Designing a minibinder against Nosema guanylate kinase

A phenylalanine on a helix of Nosema guanylate kinase marks the site considered here, its ring flanked by other nonpolar side chains and by polar loops. The starting design was a 75-residue minibinder that faced this site with its first and fourth helices.

Target sequence: MNTNHILISGPSASGKTTLIRNLLKNYKSLSFSVSHTTRPRREGEVDGKDYHFITVDDFLSLIKNGKILEYTIFNGNYYGTSFSELSSKIPKIFDVEYEGVLHFKNNFPYFKFIFIDCDKETIKGRLSNRGDKEKDIEARLKLYDKFQEIKGEFDKIVMNNKSIEEGLKEIVEYLKLD

Starting binder: QTAEEKRAAEIQPKLMPSLKFLYKISDGKTKKALKAVMKELAARPKTRKEMRGLIDRLKDYLNSDQADALYSLLQ

Predicted starting complex, target first:
Amino acid sequence: MNTNHILISGPSASGKTTLIRNLLKNYKSLSFSVSHTTRPRREGEVDGKDYHFITVDDFLSLIKNGKILEYTIFNGNYYGTSFSELSSKIPKIFDVEYEGVLHFKNNFPYFKFIFIDCDKETIKGRLSNRGDKEKDIEARLKLYDKFQEIKGEFDKIVMNNKSIEEGLKEIVEYLKLD
Amino acid sequence: QTAEEKRAAEIQPKLMPSLKFLYKISDGKTKKALKAVMKELAARPKTRKEMRGLIDRLKDYLNSDQADALYSLLQ
């Protein structure tokens, strides 16, 4: 009977995306909150799955009509969440970056807030294996440190140091999906 | 405490933050209507029927997506 939506956040290379994909694959009692964007669709992306790809004029109309719950502008493109995402009867997973966490906590504190954490050395190793440049690794590790400062805003911390299966098990137990 | 009273008690703390958010992003008559509903909601524990009545008073001020978000909390 709990219909609370779920916010999932965590630093780059924490395994967050993989955990979300596995949750959605294995548990049809969950759905994904699909954001709107004005950036062009990329090869391999699917409208209505990765994003709702819309024009700038359409996005501005949604804002004007009070249909956008939050938005940001990145590289000249709008990204936002619509109010219609809140009324789903199935709990939705909101994949939220660092900048959005406090916005949701302040305005929708009844969401279940899950932090996908990992020790810093594991993050560093994953970023290095990805082939990221040293400057980019340093920038992502600074964002990692910022995430540690807001860890207290989350209801559940999942340590994803070992395997995806262990991280998934912690989330499944916390959400009581089985 | 009845099952209905327990359910209403679970819902009421979710409704106030949503009303506060709508209040912050609204203006004019909508903001005034939200303030009045928020004051009534804060005054005492409410049944789900009473909370639905409060949302019904907002229906003419909110768009359908906003209203549906509030109604969905009463499930």
């Amino acid at each position: 009977m709990n219909t609370n939506h779920i916010l999932i956040s965590g630093p780059s290379a924490s395994g967050k995306t993989t955990l979300i994909r596995n949750l959605l694959k294995n548990y049809k009692s969950l759905s994904f909150s699909v954001s709107h964007t004005t950036r062009p669709r990329r090869e391999g992306e699917v409208d209505g799955k990765d994003y709702h790809f819309i024009t700038v004029d359409d996005f501005l109309s949604l804002i004007k009509n009070g249909k956008i719950l939050e938005y940001t502008i990145f590289n000249g493109n709008y990204y936002g969440t619509s109010f219609s995402e809140l009324s789903s009867k199935i709990p939705k997973i909101f994949d939220v970056e660092y900048e959005g966490v406090l916005h949701f906590k302040n305005n929708f504190p009844y969401f279940k807030f899950i932090f996908i954490d990992c020790d810093k050395e594991t993050i560093k190793g994953r970023l290095s294996n990805r082939g990221d440049k040293e400057k980019d690794i340093e920038a992502r590790l600074k964002l990692y440190d910022k995430f540690q400062e807001i860890k207290g805003e989350f209801d559940k911390i999942v340590m994803n140091n070992k395997s995806i299966e262990e991280g998934l098990k912690e989330i499944v137990e916390y959400l009581k999906l089985d | 405490q009845t099952a209905e009273e327990k359910r209403a008690a679970e819902i009421q703390p979710k409704l106030m933050p949503s009303l506060k958010f709508l209040y912050k992003i609204s203006d004019g008559k909508t903001k005034k209507a939200l303030k009045a509903v928020m004051k009534e909601l804060a005054a005492r524990p409410k049944t789900r029927k009473e909370m639905r009545g409060l949302i019904d008073r907002l229906k003419d001020y909110l768009n359908s997506d906003q209203a549906d978000a509030l109604y969905s909390l009463l499930q």

All structures and outcomes below were predicted by computer, and none was tested in the laboratory. Each step changed the best binder so far, called the parent sequence, and was judged against it.

Step 1. Two binder residues were changed, Phe21Met in helix 1 and Ala69Tyr in helix 4. Phe21 had rested against the target's Leu69, Phe83, His103 and Asn107, and Ala69 against Leu86. The variant came out behind in the prediction and was dropped. Met21 traded His103 for Phe108, while Tyr69 added packing on Phe83 and Phe108 and a hydrogen bond to Tyr110. The binder's Ser18 lost its own bond to Tyr110, so the bulky tyrosine may have disturbed its neighbours, although either change could have been responsible.

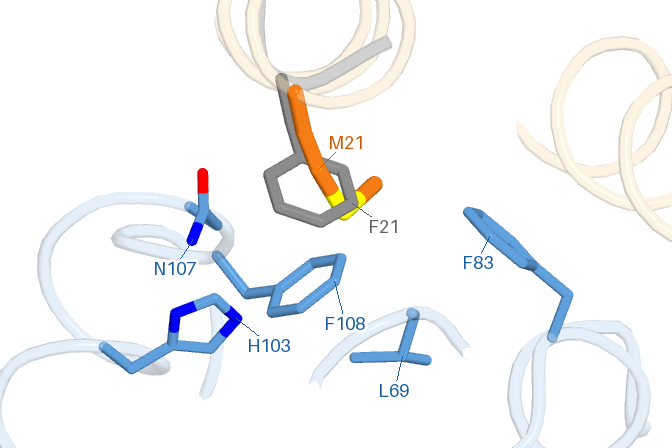
Phe21Met beside target Leu69, Phe83, His103, Asn107 and Phe108, with the old side chain in gray, the new one in orange and the target's residues in blue. Throughout, dashed lines are the polar contacts of just the one model drawn; only those that persist from model to model count as bonds in the text.

Step 2. Asn63Ser altered a binder loop residue that hydrogen-bonded to the backbone of the target's Asn65 and Gly66. It scored below the parent sequence, which was retained. The complex could not be modelled reliably, but serine is shorter than asparagine and may have been unable to make the same bonds.

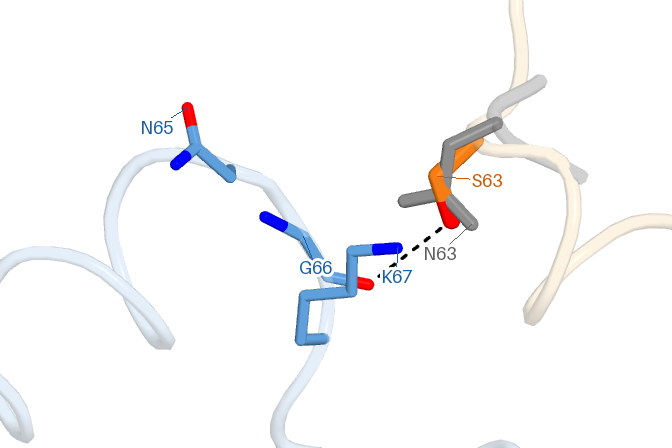
Asn63Ser with target Asn65, Gly66 and Lys67.

Step 3. Lys14Leu, Phe21Val and Ile25Met were made together in helix 1. Lys14 had bonded to the target's Asn4 and lain against Tyr110, while Phe21 and Ile25 both touched Phe83. This combination fell far behind and was discarded, with no dependable placement on the target. Losing a hydrogen bond while shrinking a central side chain was plausibly costly, but the individual effects could not be separated.

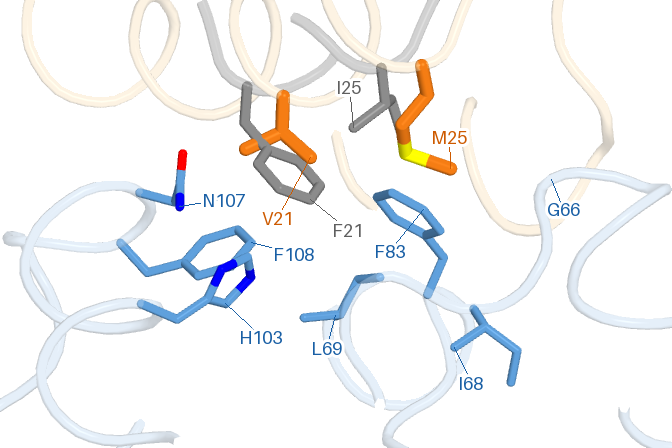
Phe21Val and Ile25Met around target Leu69, Phe83, His103, Asn107 and Phe108.

Step 4. Gln75Tyr replaced the binder's last residue, which only grazed the target's Lys89. The prediction was essentially unchanged, and glutamine stayed. The tyrosine found no lasting contact, so its ring apparently added nothing to the interface.

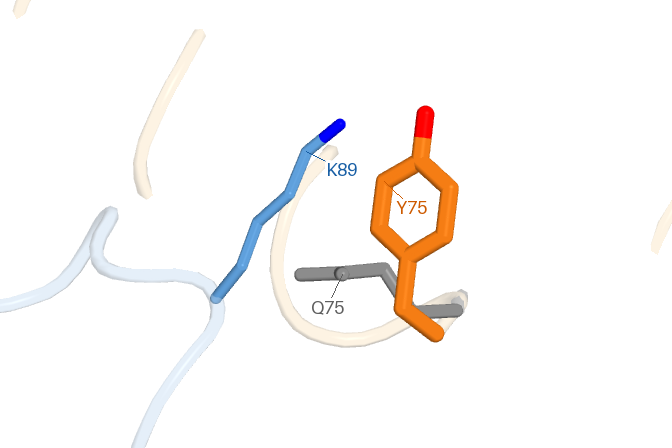
Gln75Tyr near target Lys89.

Step 5. Ser18Leu and Phe21Leu in helix 1 were combined with Ser72Tyr in helix 4. Ser18 had bonded to the target's Tyr110, Phe21 had covered the patch around Phe83, and Ser72 had touched Ser87. The variant came out ahead and became the parent sequence. Both leucines now packed against Phe108, with Leu21 keeping Phe83 and Asn107, and Tyr72 lay across Ser87 and Ser88. Elsewhere, the binder's Pro17 reached Asn107, Asn63 reached Lys67, and the backbone of Asp68 bonded to Ser87. Burying the target's aromatic rings under leucines may have outweighed the lost serine bond, though the gain belonged to the changes as a group.

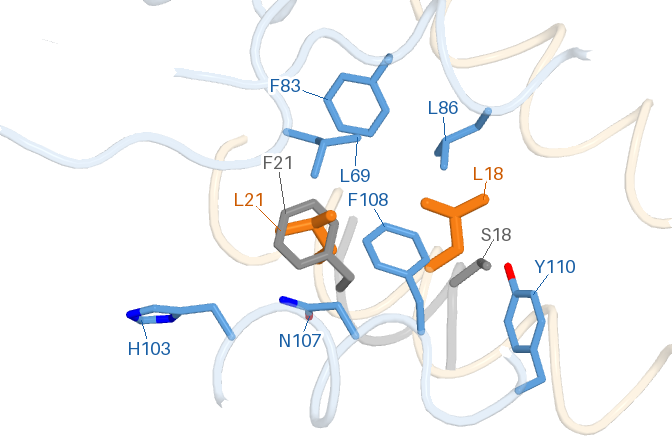
Phe21Leu and Ser18Leu among target Phe83, Leu86, Asn107, Phe108 and Tyr110.

Step 6. Leu22Lys put a charged side chain in helix 1 where leucine had met the target's Phe83. It scored far below the parent sequence and was rejected. No reliable binding arrangement was predicted. A lysine here would probably have had to shed water from its charged tip in nonpolar surroundings, with little compensation.

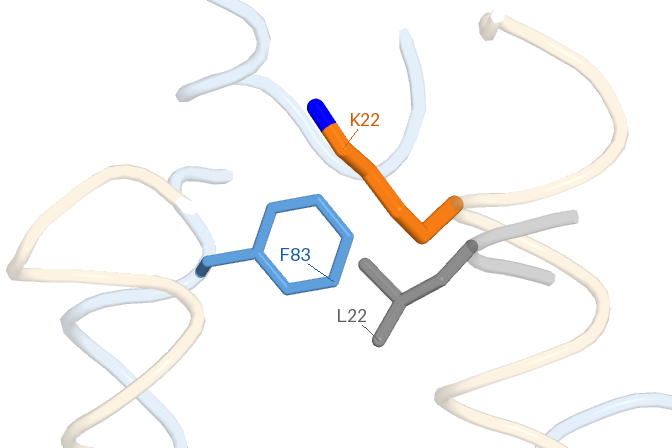
Leu22Lys beside target Phe83.

Step 7. Asp68Glu lengthened an acidic residue in helix 4 whose backbone bonded to the target's Ser87. The two versions finished about level, so aspartate remained. Glu68 kept the bond and added some packing on Ser87. A bond made through the main chain would be expected to tolerate such a similar side chain.

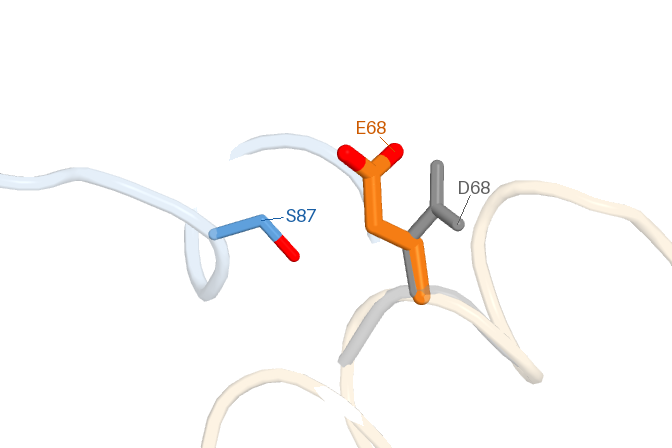
Asp68Glu next to target Ser87.

Step 8. Gln75Trp revisited the binder's end, where glutamine now shared a backbone hydrogen bond with the target's Met1. The change came out ahead in the prediction and was carried forward. Trp75 packed against Lys89, and the binder's Asp65 gained packing on Lys67, although Asp68 lost its bond to Ser87. The broad indole ring probably suited the hydrocarbon stretch of Lys89. The smaller tyrosine had not settled there in step 4, albeit in a different parent sequence.

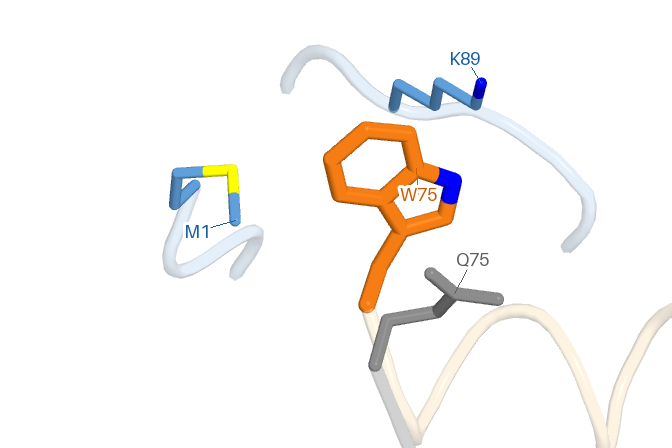
Gln75Trp with target Met1 and Lys89.

Step 9. Leu21Met, Leu22Ala and Tyr72Trp were introduced together. Both leucines had pressed on the target's Phe83, Leu21 also met Asn107 and Phe108, and Tyr72 spanned Ser87 to Lys89. The variant landed far behind and was set aside. Its position on the target was too uncertain to interpret. Alanine may have left a gap beside Phe83, consistent with the sensitivity of position 22 in step 6, but the other changes could have contributed.

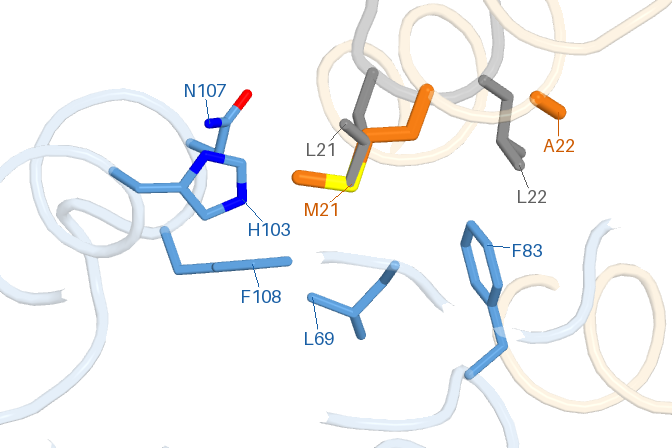
Leu21Met and Leu22Ala facing target Leu69, Phe83, Asn107 and Phe108.

Step 10. Arg7Leu and Pro17Leu both lay in helix 1. Arg7 had bonded to the backbone of the target's Met1 and touched Asn2, while Pro17 had contacted Asn107 and Pro109. The pair scored above the parent sequence and was adopted. Leu7 stayed against Asn2, and Leu17 packed on Pro109 and Tyr110. The binder's Ile11 also reached Asn2, and Leu73 gave up Tyr110 while forming a backbone bond to Asn2. Leucine at 17 may have helped both by covering the target's rings and by restoring the helical hydrogen bond that proline cannot donate, although it was not tested alone.

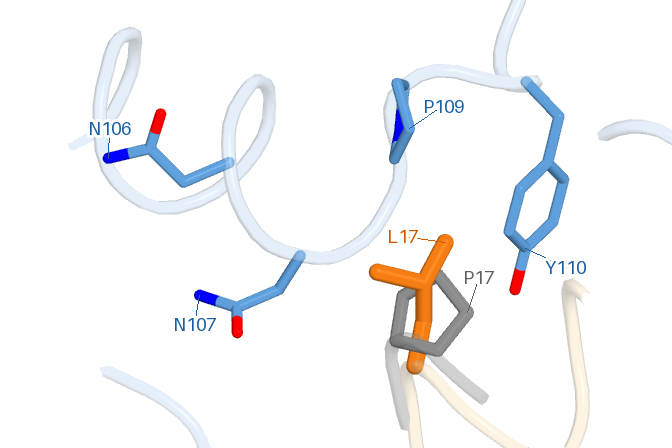
Pro17Leu with target Asn106, Asn107, Pro109 and Tyr110.

Step 11. Leu21Glu and Leu22Gly replaced the adjacent binder leucines that met the target's Phe83, one of them also touching Asn107 and Phe108. The result was far below the parent sequence, and both leucines were kept. The prediction gave no trustworthy complex. Glutamate would have brought charge to a greasy patch, while glycine would have removed packing and loosened the helix.

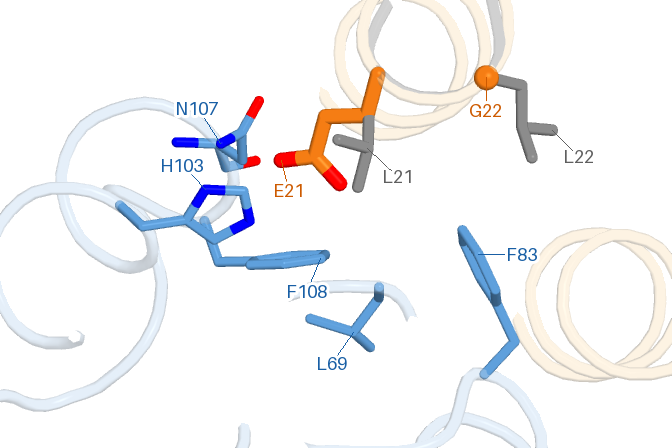
Leu21Glu and Leu22Gly laid onto the parent's pose, near target Phe83, Asn107 and Phe108.

Step 12. Tyr72Ala removed the ring in helix 4 that lay along the target's Ser87, Ser88 and Lys89. This made little difference to the outcome, and tyrosine was retained. Ala72 touched only Ser87, and the binder also lost the contact of Ile11 with Asn2 and the backbone bond of Ala69 to Ser87. The ring therefore seemed dispensable in this parent sequence, which hinted that the leucines had mattered more in step 5.

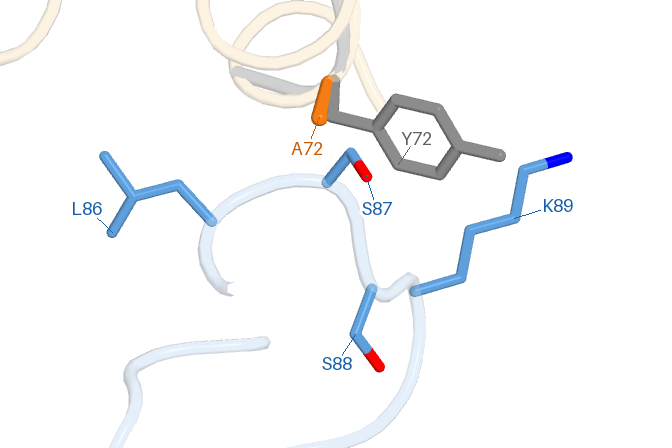
Tyr72Ala alongside target Leu86, Ser87, Ser88 and Lys89.

Step 13. The binder's Asn63Leu was paired with Leu73Ile. Asn63 had bonded to the target's backbone at Asn65 and Gly66 and touched Lys67, while the backbone of Leu73 bonded to Asn2. The variant came out behind and was not kept. Ile73 preserved its bond, whereas Leu63 merely packed on Gly66 and Lys67. Together with step 2, this suggested a need for the asparagine amide, though a cost from isoleucine could not be excluded.

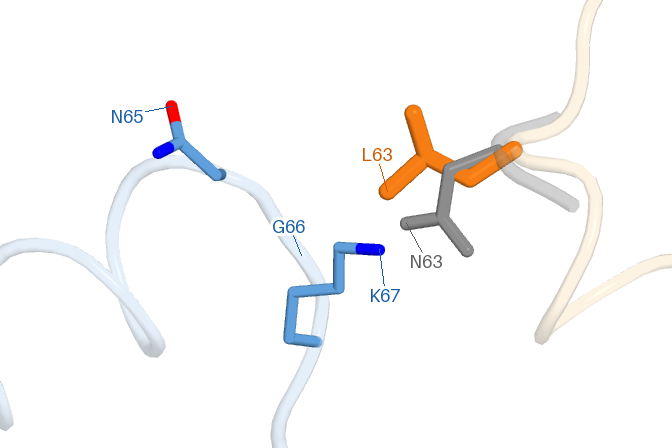
Asn63Leu against target Asn65, Gly66 and Lys67.

Step 14. Asp65Glu extended a helix 4 residue that formed a salt bridge with the target's Lys67 and packed against Lys67, Phe83 and Ser84. It scored on a par with the parent sequence, which stood. Glu65 still touched Lys67 and Ser84 but lost Phe83 and the salt bridge. That pairing may have been worth little, as is common for charges exposed to water.

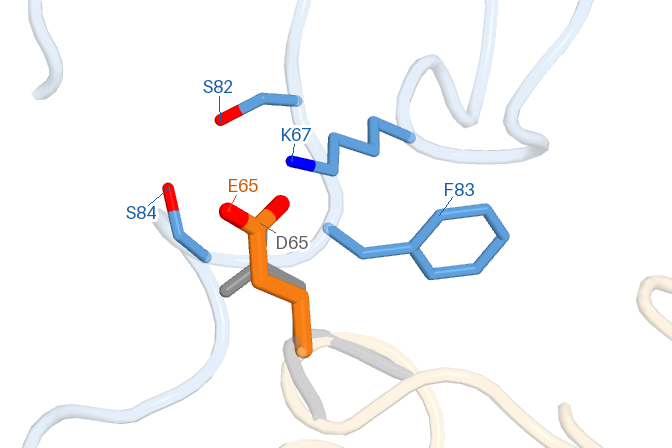
Asp65Glu with target Lys67, Ser82, Phe83 and Ser84.

Step 15. Leu7Ala shortened the helix 1 side chain resting on the target's Asn2. Neither version had a clear advantage, and leucine stayed. Ala7 made no persistent contact, while the binder's Trp75 gained a backbone bond with Met1. Leucine's packing here thus appeared unimportant, suggesting that the gain in step 10 came from Leu17 or from removing arginine.

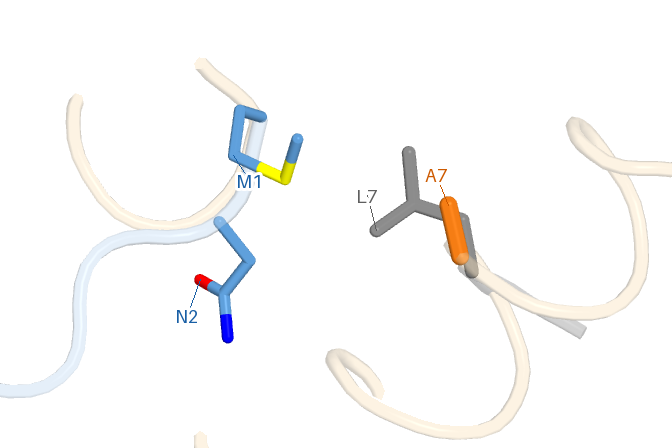
Leu7Ala near target Met1 and Asn2.

Step 16. Ile11His and Leu21Met changed helix 1, where Ile11 touched the target's Asn2 and Leu21 met Phe83, Asn107 and Phe108. The variant scored below the parent sequence and was dropped. His11 hardly reached Asn2, and the binder's Glu10 gained a bond to that residue as Leu73 lost one. Met21 kept leucine's partners and added Leu69. Every variant with methionine at 21 had fallen behind, perhaps because a flexible side chain is costlier to fix in place, but each also carried other changes.

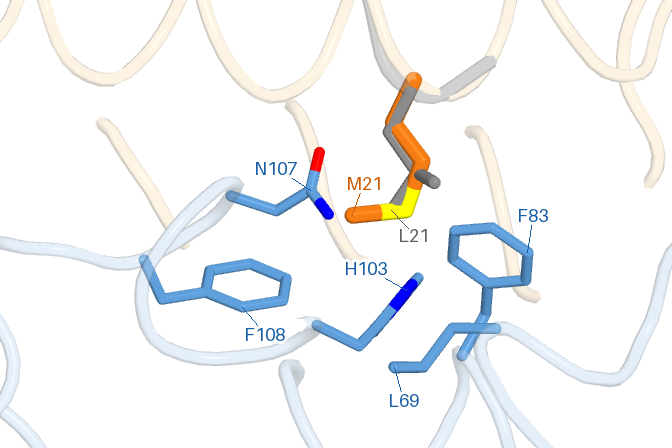
Leu21Met among target Leu69, Phe83, His103, Asn107 and Phe108.

The best design overall was the one from step 10, carrying Arg7Leu, Pro17Leu, Ser18Leu, Phe21Leu, Ser72Tyr and Gln75Trp. It came out far ahead of the starting binder, with a confidently predicted interface.

Final binder: QTAEEKLAAEIQPKLMLLLKLLYKISDGKTKKALKAVMKELAARPKTRKEMRGLIDRLKDYLNSDQADALYYLLW

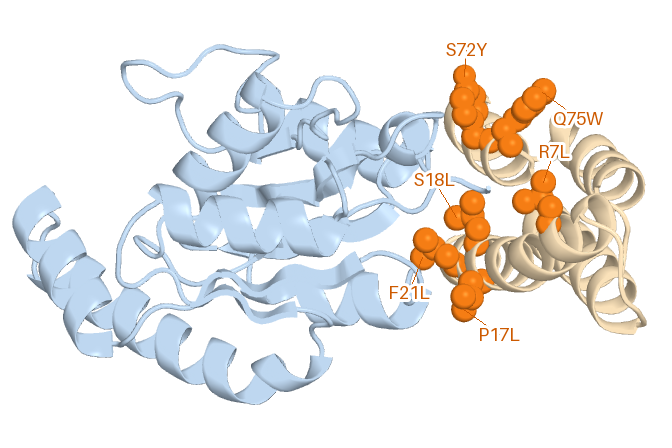
The whole final complex, with the target in pale blue, the binder in pale orange and the side chains that differ from the start as orange spheres.

For this target, the predictions favored a nonpolar face on helix 1, with binder leucines at 17, 18, 21 and 22, joined by Ile25, covering the target's Phe83, Leu86, Phe108, Pro109 and Tyr110. Around that face they favored asparagine at 63 for bonding to the target's backbone and tryptophan at 75 against Lys89. Lys14 kept polar contacts with the target's Asn2 and Asn4, though its value was never isolated. Binder positions 7, 65, 68 and 72 tolerated the single changes tried, without benefit. The predictions argued against replacing Asn63 and, most strongly, against charged or small side chains at 21 and 22, with the clearest evidence at 22.